The target is a DUF1659 domain-containing protein from Acetomicrobium.

Target sequence: MAVYQPIASRLTLRLQTGADEWGKPKLKSKSIAGVDVGADASDVLTVAQAIASLLPYGLVEAQKVDTDRIA

Starting nanobody, numbered sequentially along the chain: QVQLVESGGGLVQAGGSLRLSCTASGRTSDLIVMAWFRQAPGKERDRVSAIVTGNGYTWYHDSVKGRFTISRDNAKNTVYLQMNSLKPEDTAVYYCAATTLESLLRGGGYQYWGQGTQVTVSS

Predicted complex (target, then binder):
């Protein structure tokens, strides 16, 4: 029987870098590898906020992107 | 290389208030998150609240939202937990914790811990 085996997670930050001529936010993504595959969502959000605090951009959203091996 | 000292615990009646303090000393410049945890007998240690030192983002466990407030005094290198409307369910040992970004990324773990302070809420 095949199973999913978590092997990696990354954190993607969606950052506001400006606005277009209609006031719509311009967004950029920054990804950080090496996040614990089993990390709790509140911990990951705290990490995202900690990283964003060192950047000159506002954090719009944080995403945890998981990769599984199927074996 | 970082030491955390808590104070402010004690016995209080339900509905009352306490203010916990945690003062950090040593090499504190790398700390990016400070947090309060609590552990009741027979239960796992749970994060109650956290503050990101750089931008002031705060987080609260749902069980304490609206009753507890975390804050930081940069001049005194101190984090506070104002606990209002206390319930018997809040009875626990409260721990101050702090961490660097690298430690938090590796497993959500906090690298530095205080000794804990007892909070007891009687009915």
């Amino acid at each position: 029987m095949a199973v999913y085996q978590p092997i990696a997670s990354r954190l993607t930050l969606r950052l506001q870098t400006g606005a277009d001529e209609w006031g719509k936010p311009k967004l950029k993504s920054k990804s950080i590898a090496g996040v614990d595959v089993g990390a709790d969502a509140s911990d990951v959000l705290t990490v995202a906020q900690a990283i964003a605090s060192l950047l000159p951009y506002g954090l719009v959203e944080a995403q945890k992107v998981d990769t599984d091996r199927i074996a | 290389q970082v030491q955390l000292v808590e104070s402010g615990g004690g016995l209080v009646q339900a509905g009352g208030s306490l203010r916990l303090s945690c003062t950090a000393s040593g090499r504190t410049s790398d700390l990016i998150v400070m947090a309060w945890f609590r552990q009741a007998p027979g239960k796992e240690r749970d994060r109650v609240s956290a503050i990101v030192t750089g931008n002031g983002y705060t987080w609260y466990h749902d069980s304490v939202k609206g009753r507890f407030t975390i804050s930081r005094d940069n001049a005194k290198n101190t984090v506070y937990l104002q606990m209002n409307s206390l319930k018997p369910e809040d009875t626990a040992v409260y721990y101050c914790a702090a961490t660097t970004l690298e430690s938090l990324l590796r497993g959500g773990g906090y690298q530095y811990w205080g000794q804990g302070t007892q909070v007891t809420v009687s009915s």

All structures and binding effects here were computed rather than measured, so read them as predictions.

## Round 1: Tyr57

The first mutation put serine in place of the binder's Tyr57, a CDR2 residue resting against target Leu45 and Gln49. Next to the starting design, the variant was predicted to bind far worse. No reliable complex emerged, probably because serine was too short to cover the surface beneath the ring.

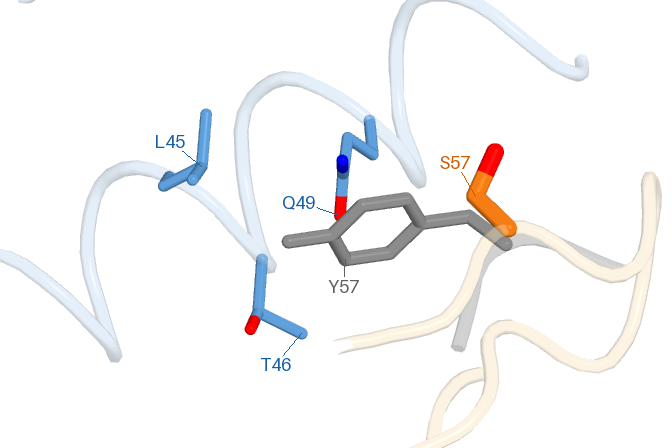
Serine (orange) in place of Tyr57 (gray), with target Leu45, Thr46 and Gln49 (blue). In every panel, a dashed line is a polar contact in that particular model; some don't hold up in repeat predictions, and the text doesn't count them.

## Round 2: Gly54

Serine went in place of the binder's Gly54, which grazed target Ser53 from CDR2. This was expected to weaken binding greatly. The binder could not be placed with confidence. Glycine allows backbone angles that other residues resist, and the loop may have needed them.

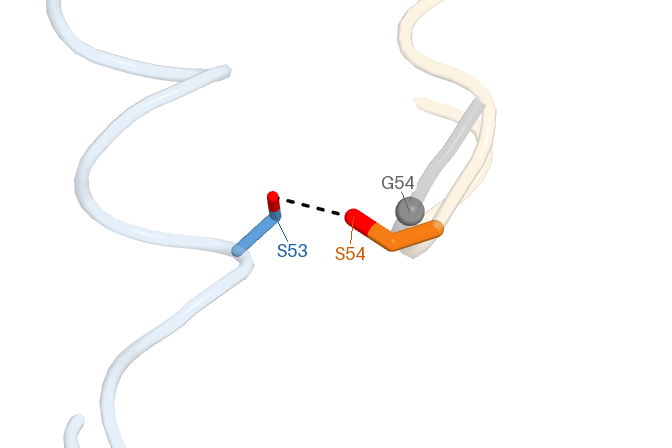
Serine in place of Gly54, near target Ser53.

## Round 3: Asn55

The binder's Asn55, also in CDR2, hydrogen-bonded to the backbone of target Gln49 and lay against Ser53. Histidine in its place impaired predicted binding. The pose was uncertain, but the ring may have been unable to reproduce the small amide's bonding geometry.

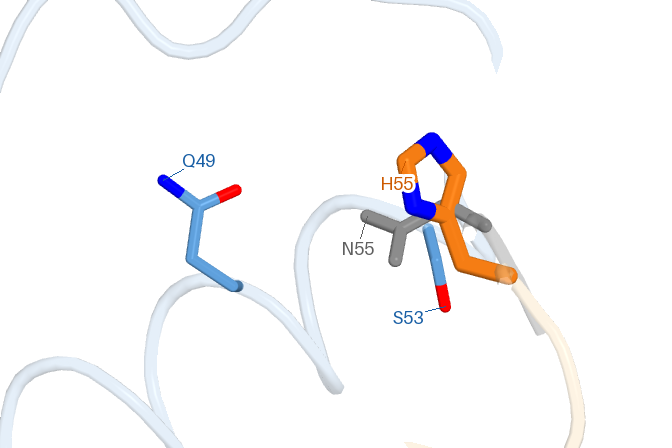
Histidine in place of Asn55, with target Gln49 and Ser53.

## Round 4: Leu101

In CDR3, isoleucine went in place of the binder's Leu101, which touched target Ile51. Judged against the starting design, it conferred improved binding in the model, giving a new best design so far.

Ile101 reached both Ala50 and Ile51. Further along the loop, binder Leu105 gained contact with target Val35, and binder Arg106 hydrogen-bonded to the backbone of target Ala33 and Gly34. Branching nearer the backbone probably suited this hydrophobic patch and helped seat the loop.

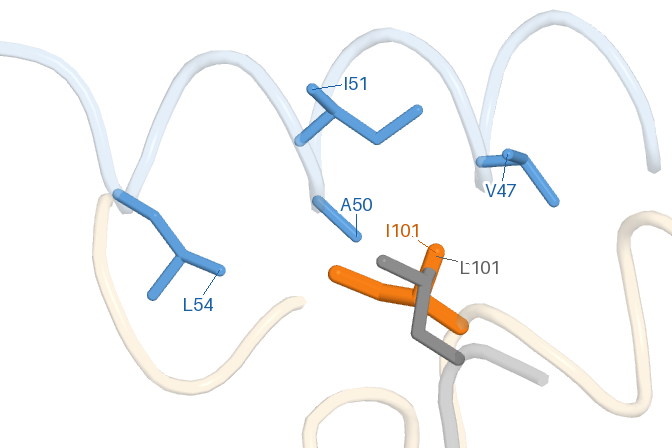
Isoleucine in place of Leu101, with target Val47, Ala50, Ile51 and Leu54.

## Round 5: Val33 and Asn55

This round put aspartate in place of the binder's Val33 and arginine in place of its Asn55. Val33, in CDR1, sat on target Thr46, while Asn55 now had hydrogen bonds to both the backbone and side chain of Gln49. Next to the best design so far, the variant was predicted to bind far worse. It had no dependable pose, and either a buried charge or the lost amide could have been responsible.

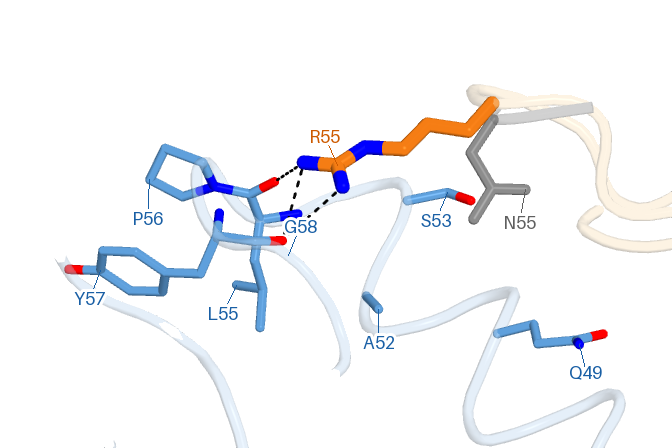
Arginine in place of Asn55, with target Gln49, Ser53 and nearby residues.

## Round 6: Val33

Threonine in place of the binder's Val33, the neighbor of target Thr46, was expected to weaken binding sharply. Thr33 still touched Thr46, but binder Ile101 lost target Ala50 and Ile51. Threonine resembles valine in shape, so its polar hydroxyl may have unsettled the surrounding packing.

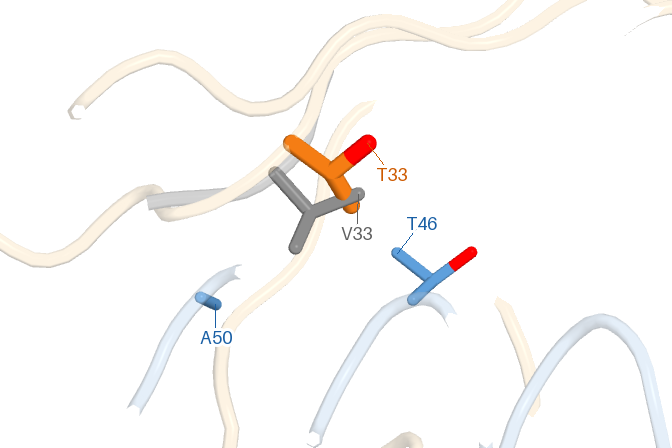
Threonine in place of Val33, with target Thr46 and Ala50.

## Round 7: Val33 and Tyr110

Isoleucine went in place of the binder's Val33, against target Thr46, and glutamine in place of its CDR3 Tyr110, which brushed Asp43. Together they severely impaired predicted binding. No convincing complex formed. The larger isoleucine may have crowded a snug site, though the glutamine could also have contributed.

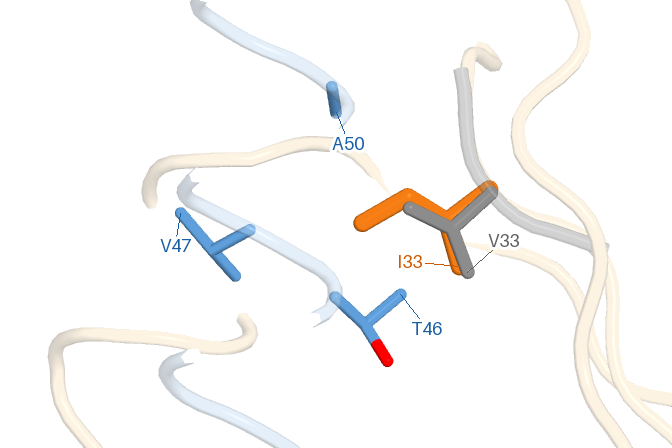
Isoleucine in place of Val33, with target Thr46, Val47 and Ala50.

## Round 8: Asn55 and Tyr57

The binder received serine in place of Asn55 and histidine in place of Tyr57, residues that between them contacted target Leu45, Gln49 and Ser53. Judged against the best design so far, the pair conferred greatly diminished binding in the model. The pose was unresolved. Both side chains became smaller and may have fallen short of Gln49, but their effects could not be separated.

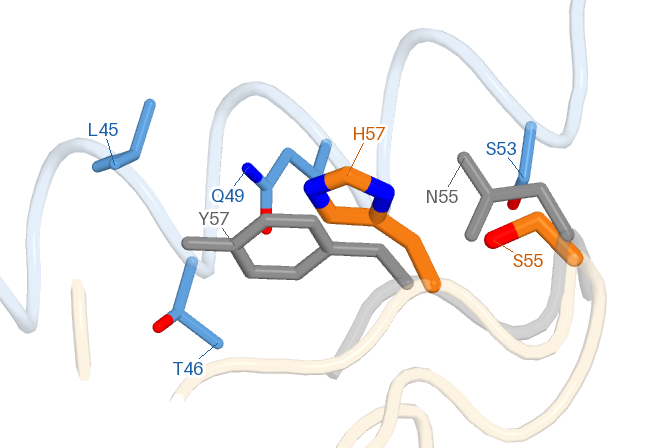
Serine in place of Asn55 and histidine in place of Tyr57, with target Leu45, Thr46, Gln49 and Ser53.

## Round 9: Gly107

Phenylalanine went in place of the binder's Gly107, a CDR3 residue skimming target Asp36. The variant was predicted to bind worse than the best design so far. The ring also only skimmed Asp36, and binder Arg47 lost a hydrogen bond to target Ser42. The added bulk apparently found nothing useful to cover.

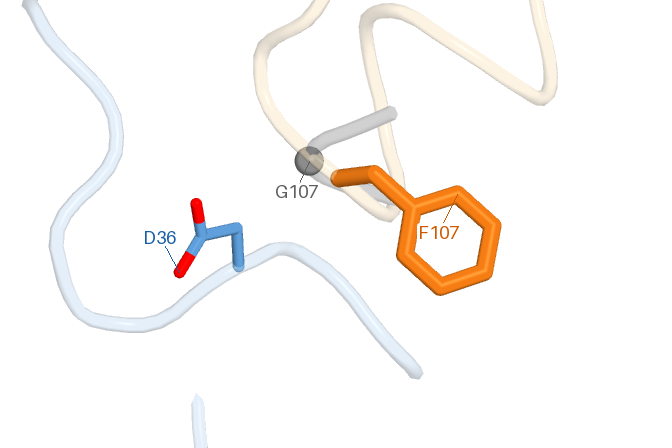
Phenylalanine in place of Gly107, near target Asp36.

## Round 10: Tyr57

Glycine in place of the binder's Tyr57 removed the side chain that lay on target Leu45 and Gln49. It was expected to weaken binding greatly. As with serine, no trustworthy pose remained, suggesting that the ring helped anchor CDR2.

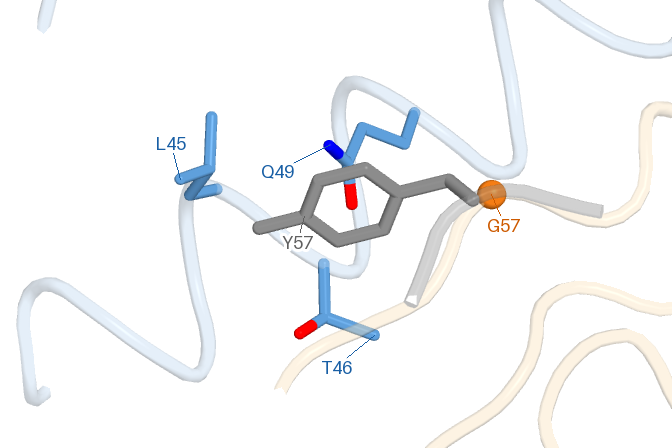
Glycine in place of Tyr57, with target Leu45, Thr46 and Gln49.

## Round 11: Gly54 and Tyr110

The binder took alanine in place of Gly54 and tryptophan in place of Tyr110, which lightly touched target Ser53 and Asp43, respectively. Once introduced, these mutations badly impaired predicted binding. The binder's placement was uncertain. That fitted a preference for glycine at 54, though the tryptophan's share was unknown.

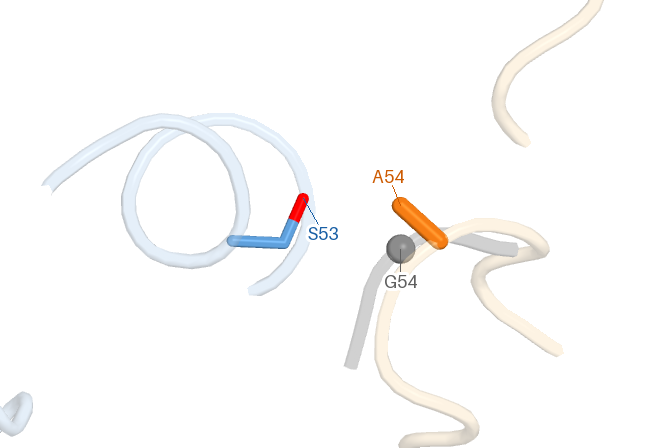
Alanine in place of Gly54, near target Ser53.

## Round 12: Asn55

Valine went in place of the binder's Asn55, the hydrogen-bonding partner of target Gln49 and neighbor of Ser53. Judged against the best design so far, it conferred much poorer computed binding. Val55 kept the Ser53 contact, but the bonds to Gln49 vanished, as did one from binder Arg47 to target Ser42. Packing alone apparently could not substitute for the amide.

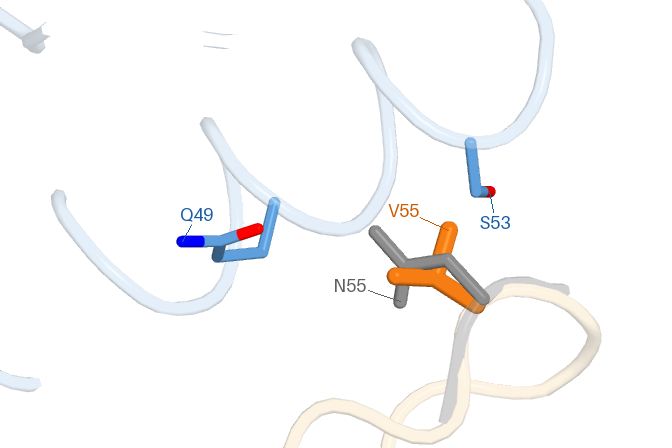
Valine in place of Asn55, with target Gln49 and Ser53.

## Round 13: Leu104

The binder's Leu104, in CDR3, spanned target Asp43, Thr46 and Val47. With isoleucine in its place, the variant was predicted to bind worse than the best design so far. Ile104 reached only Val47. The same swap had helped at 101, but this site seemed to need leucine's more distant branch point.

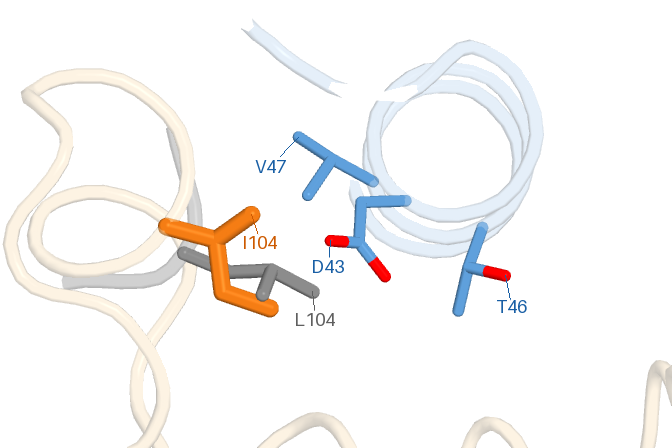
Isoleucine in place of Leu104, with target Asp43, Thr46 and Val47.

## Round 14: Val52

Threonine went in place of the binder's Val52, which pressed on target Gln49 and Ala50 from CDR2. It was expected to weaken binding sharply. No clear pose was found. A hydroxyl in a closely packed spot may have given up water without finding a new partner.

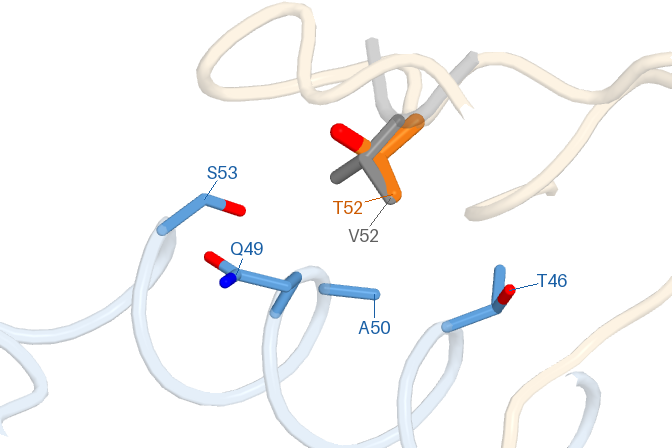
Threonine in place of Val52, with target Thr46, Gln49, Ala50 and Ser53.

## Round 15: Trp59

Asparagine went in place of the binder's Trp59, whose ring lay on target Ser42. When introduced into CDR2, it improved predicted binding, and the variant became the best design so far.

Asn59 hydrogen-bonded to target Thr46. The binder's framework Arg47 gave up its hydrogen bonds to Ser42 and Thr46 but gained a salt bridge with Asp40. A small amide probably suited this polar patch better and may have freed the arginine to shift.

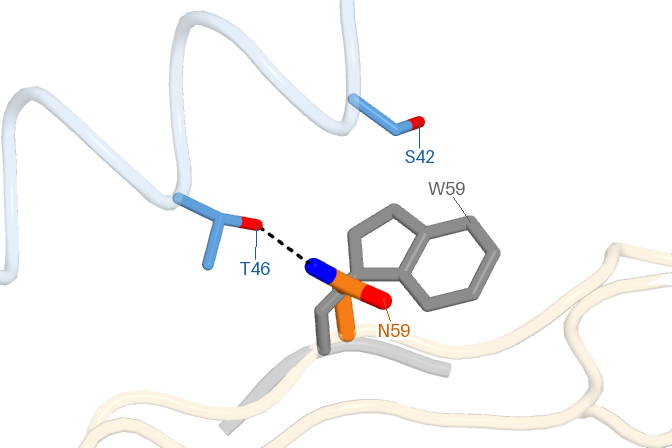
Asparagine in place of Trp59, with target Ser42 and Thr46.

## Round 16: Ile32 and Thr58

The binder received proline in place of Ile32, which met target Ala50 from CDR1, and serine in place of Thr58, a CDR2 residue without lasting target contact. Judged against the best design so far, the pair conferred improved binding in the model, and both were carried forward.

Pro32 only grazed Ala50 and Ser58 stayed out of steady contact, so contacts did not explain the gain. Proline may have stiffened CDR1, but neither mutation was tested alone.

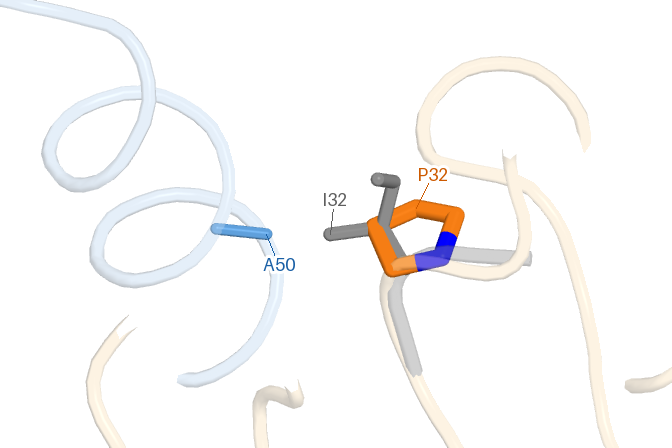
Proline in place of Ile32, near target Ala50.

## Round 17: Tyr57

Leucine went in place of the binder's Tyr57, which covered target Leu45 and Gln49. Next to the best design so far, the variant was predicted to bind far worse.

Leu57 touched only Gln49. Binder Asn55 lost its bonds to Gln49, and binder Ile101 lost target Ile51. New hydrogen bonds from the binder's Arg47 to Ser42 and its Ser58 backbone to Gln49 did not compensate. Tyrosine's length and flat face seemed to matter beyond simple hydrophobicity.

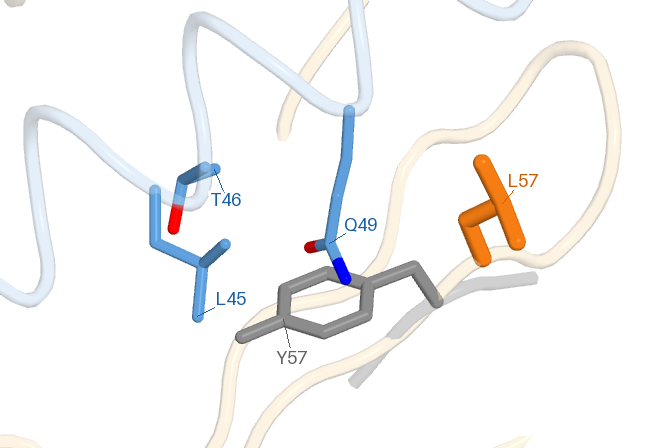
Leucine in place of Tyr57, with target Leu45, Thr46 and Gln49.

## Round 18: Leu105 and Arg106

The binder took arginine in place of Leu105 and tyrosine in place of Arg106. Leu105 had nestled against target Val35 and Val47 and shared a backbone hydrogen bond with Asp36, while Arg106 bonded to the backbone of Ala33 and Gly34. The pair was expected to weaken binding greatly.

Arg105 merely brushed Ala33 and Gly34, and Tyr106 brushed Asp36. Binder Ile101 and Leu104 also lost contacts. Removing a hydrophobic anchor and a hydrogen-bond donor together probably unseated CDR3.

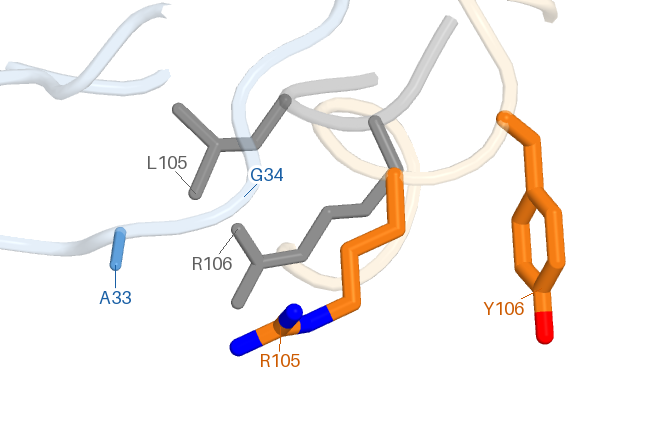
Arginine in place of Leu105 and tyrosine in place of Arg106, with target Ala33 and Gly34 and the old binder overlaid on the new pose.

## Round 19: Gly54 and Gly107

Phenylalanine went in place of the binder's Gly54, beside target Ser53, and aspartate in place of its Gly107, beside Asp36. Together they impaired predicted binding.

Phe54 settled onto Ser53 and Asp107 stayed barely in contact with Asp36, while binder Asn55 lost its bonds to Gln49. A reshaped CDR2 or repulsion between the aspartates could have explained the decline.

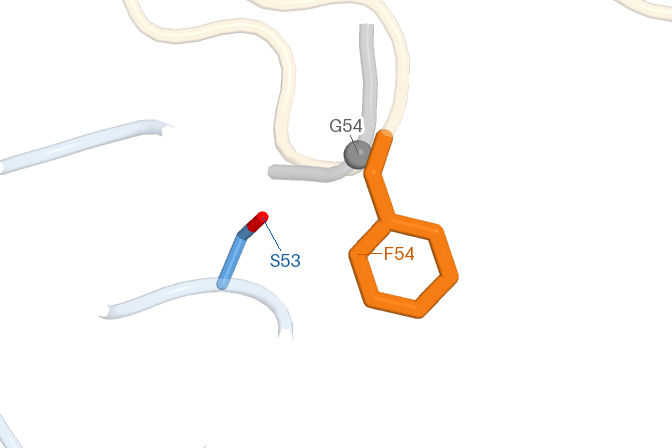
Phenylalanine in place of Gly54, with target Ser53.

## The final design

The best design overall came from round 16, with proline in place of Ile32, serine in place of Thr58, asparagine in place of Trp59 and isoleucine in place of Leu101. It was predicted to bind far better than the starting nanobody, with a confidently modeled interface.

Final sequence: QVQLVESGGGLVQAGGSLRLSCTASGRTSDLPVMAWFRQAPGKERDRVSAIVTGNGYSNYHDSVKGRFTISRDNAKNTVYLQMNSLKPEDTAVYYCAATTIESLLRGGGYQYWGQGTQVTVSS

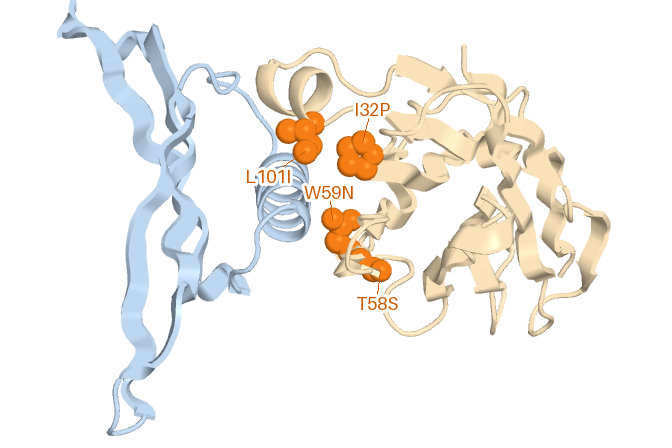
The final complex, with the target pale blue, the binder pale orange and the mutated side chains as orange spheres.

## What the target wants

The predictions favored closely fitting nonpolar side chains along the target's helix: binder Val33 on Thr46, Val52 on Gln49 and Ala50, Ile101 on Ala50 and Ile51, Leu104 across Asp43, Thr46 and Val47, and Leu105 between Val35 and Val47. Binder Tyr57 supplied a long aromatic cover for Leu45 and Gln49.

Around that core, they favored small amides at binder positions 55 and 59, bonding to target Gln49 and Thr46. The binder's Arg47 paired with Asp40 and Asp43, and its Arg106 held the backbone of Ala33 and Gly34.

The changes they disfavored were polar groups at binder Val33 or Val52, smaller residues at Tyr57, any tested replacement of Asn55, Gly54 or Gly107, and replacing Leu105 and Arg106 together. Even a swap between leucine and isoleucine depended on the site, with isoleucine preferred at 101 and leucine at 104.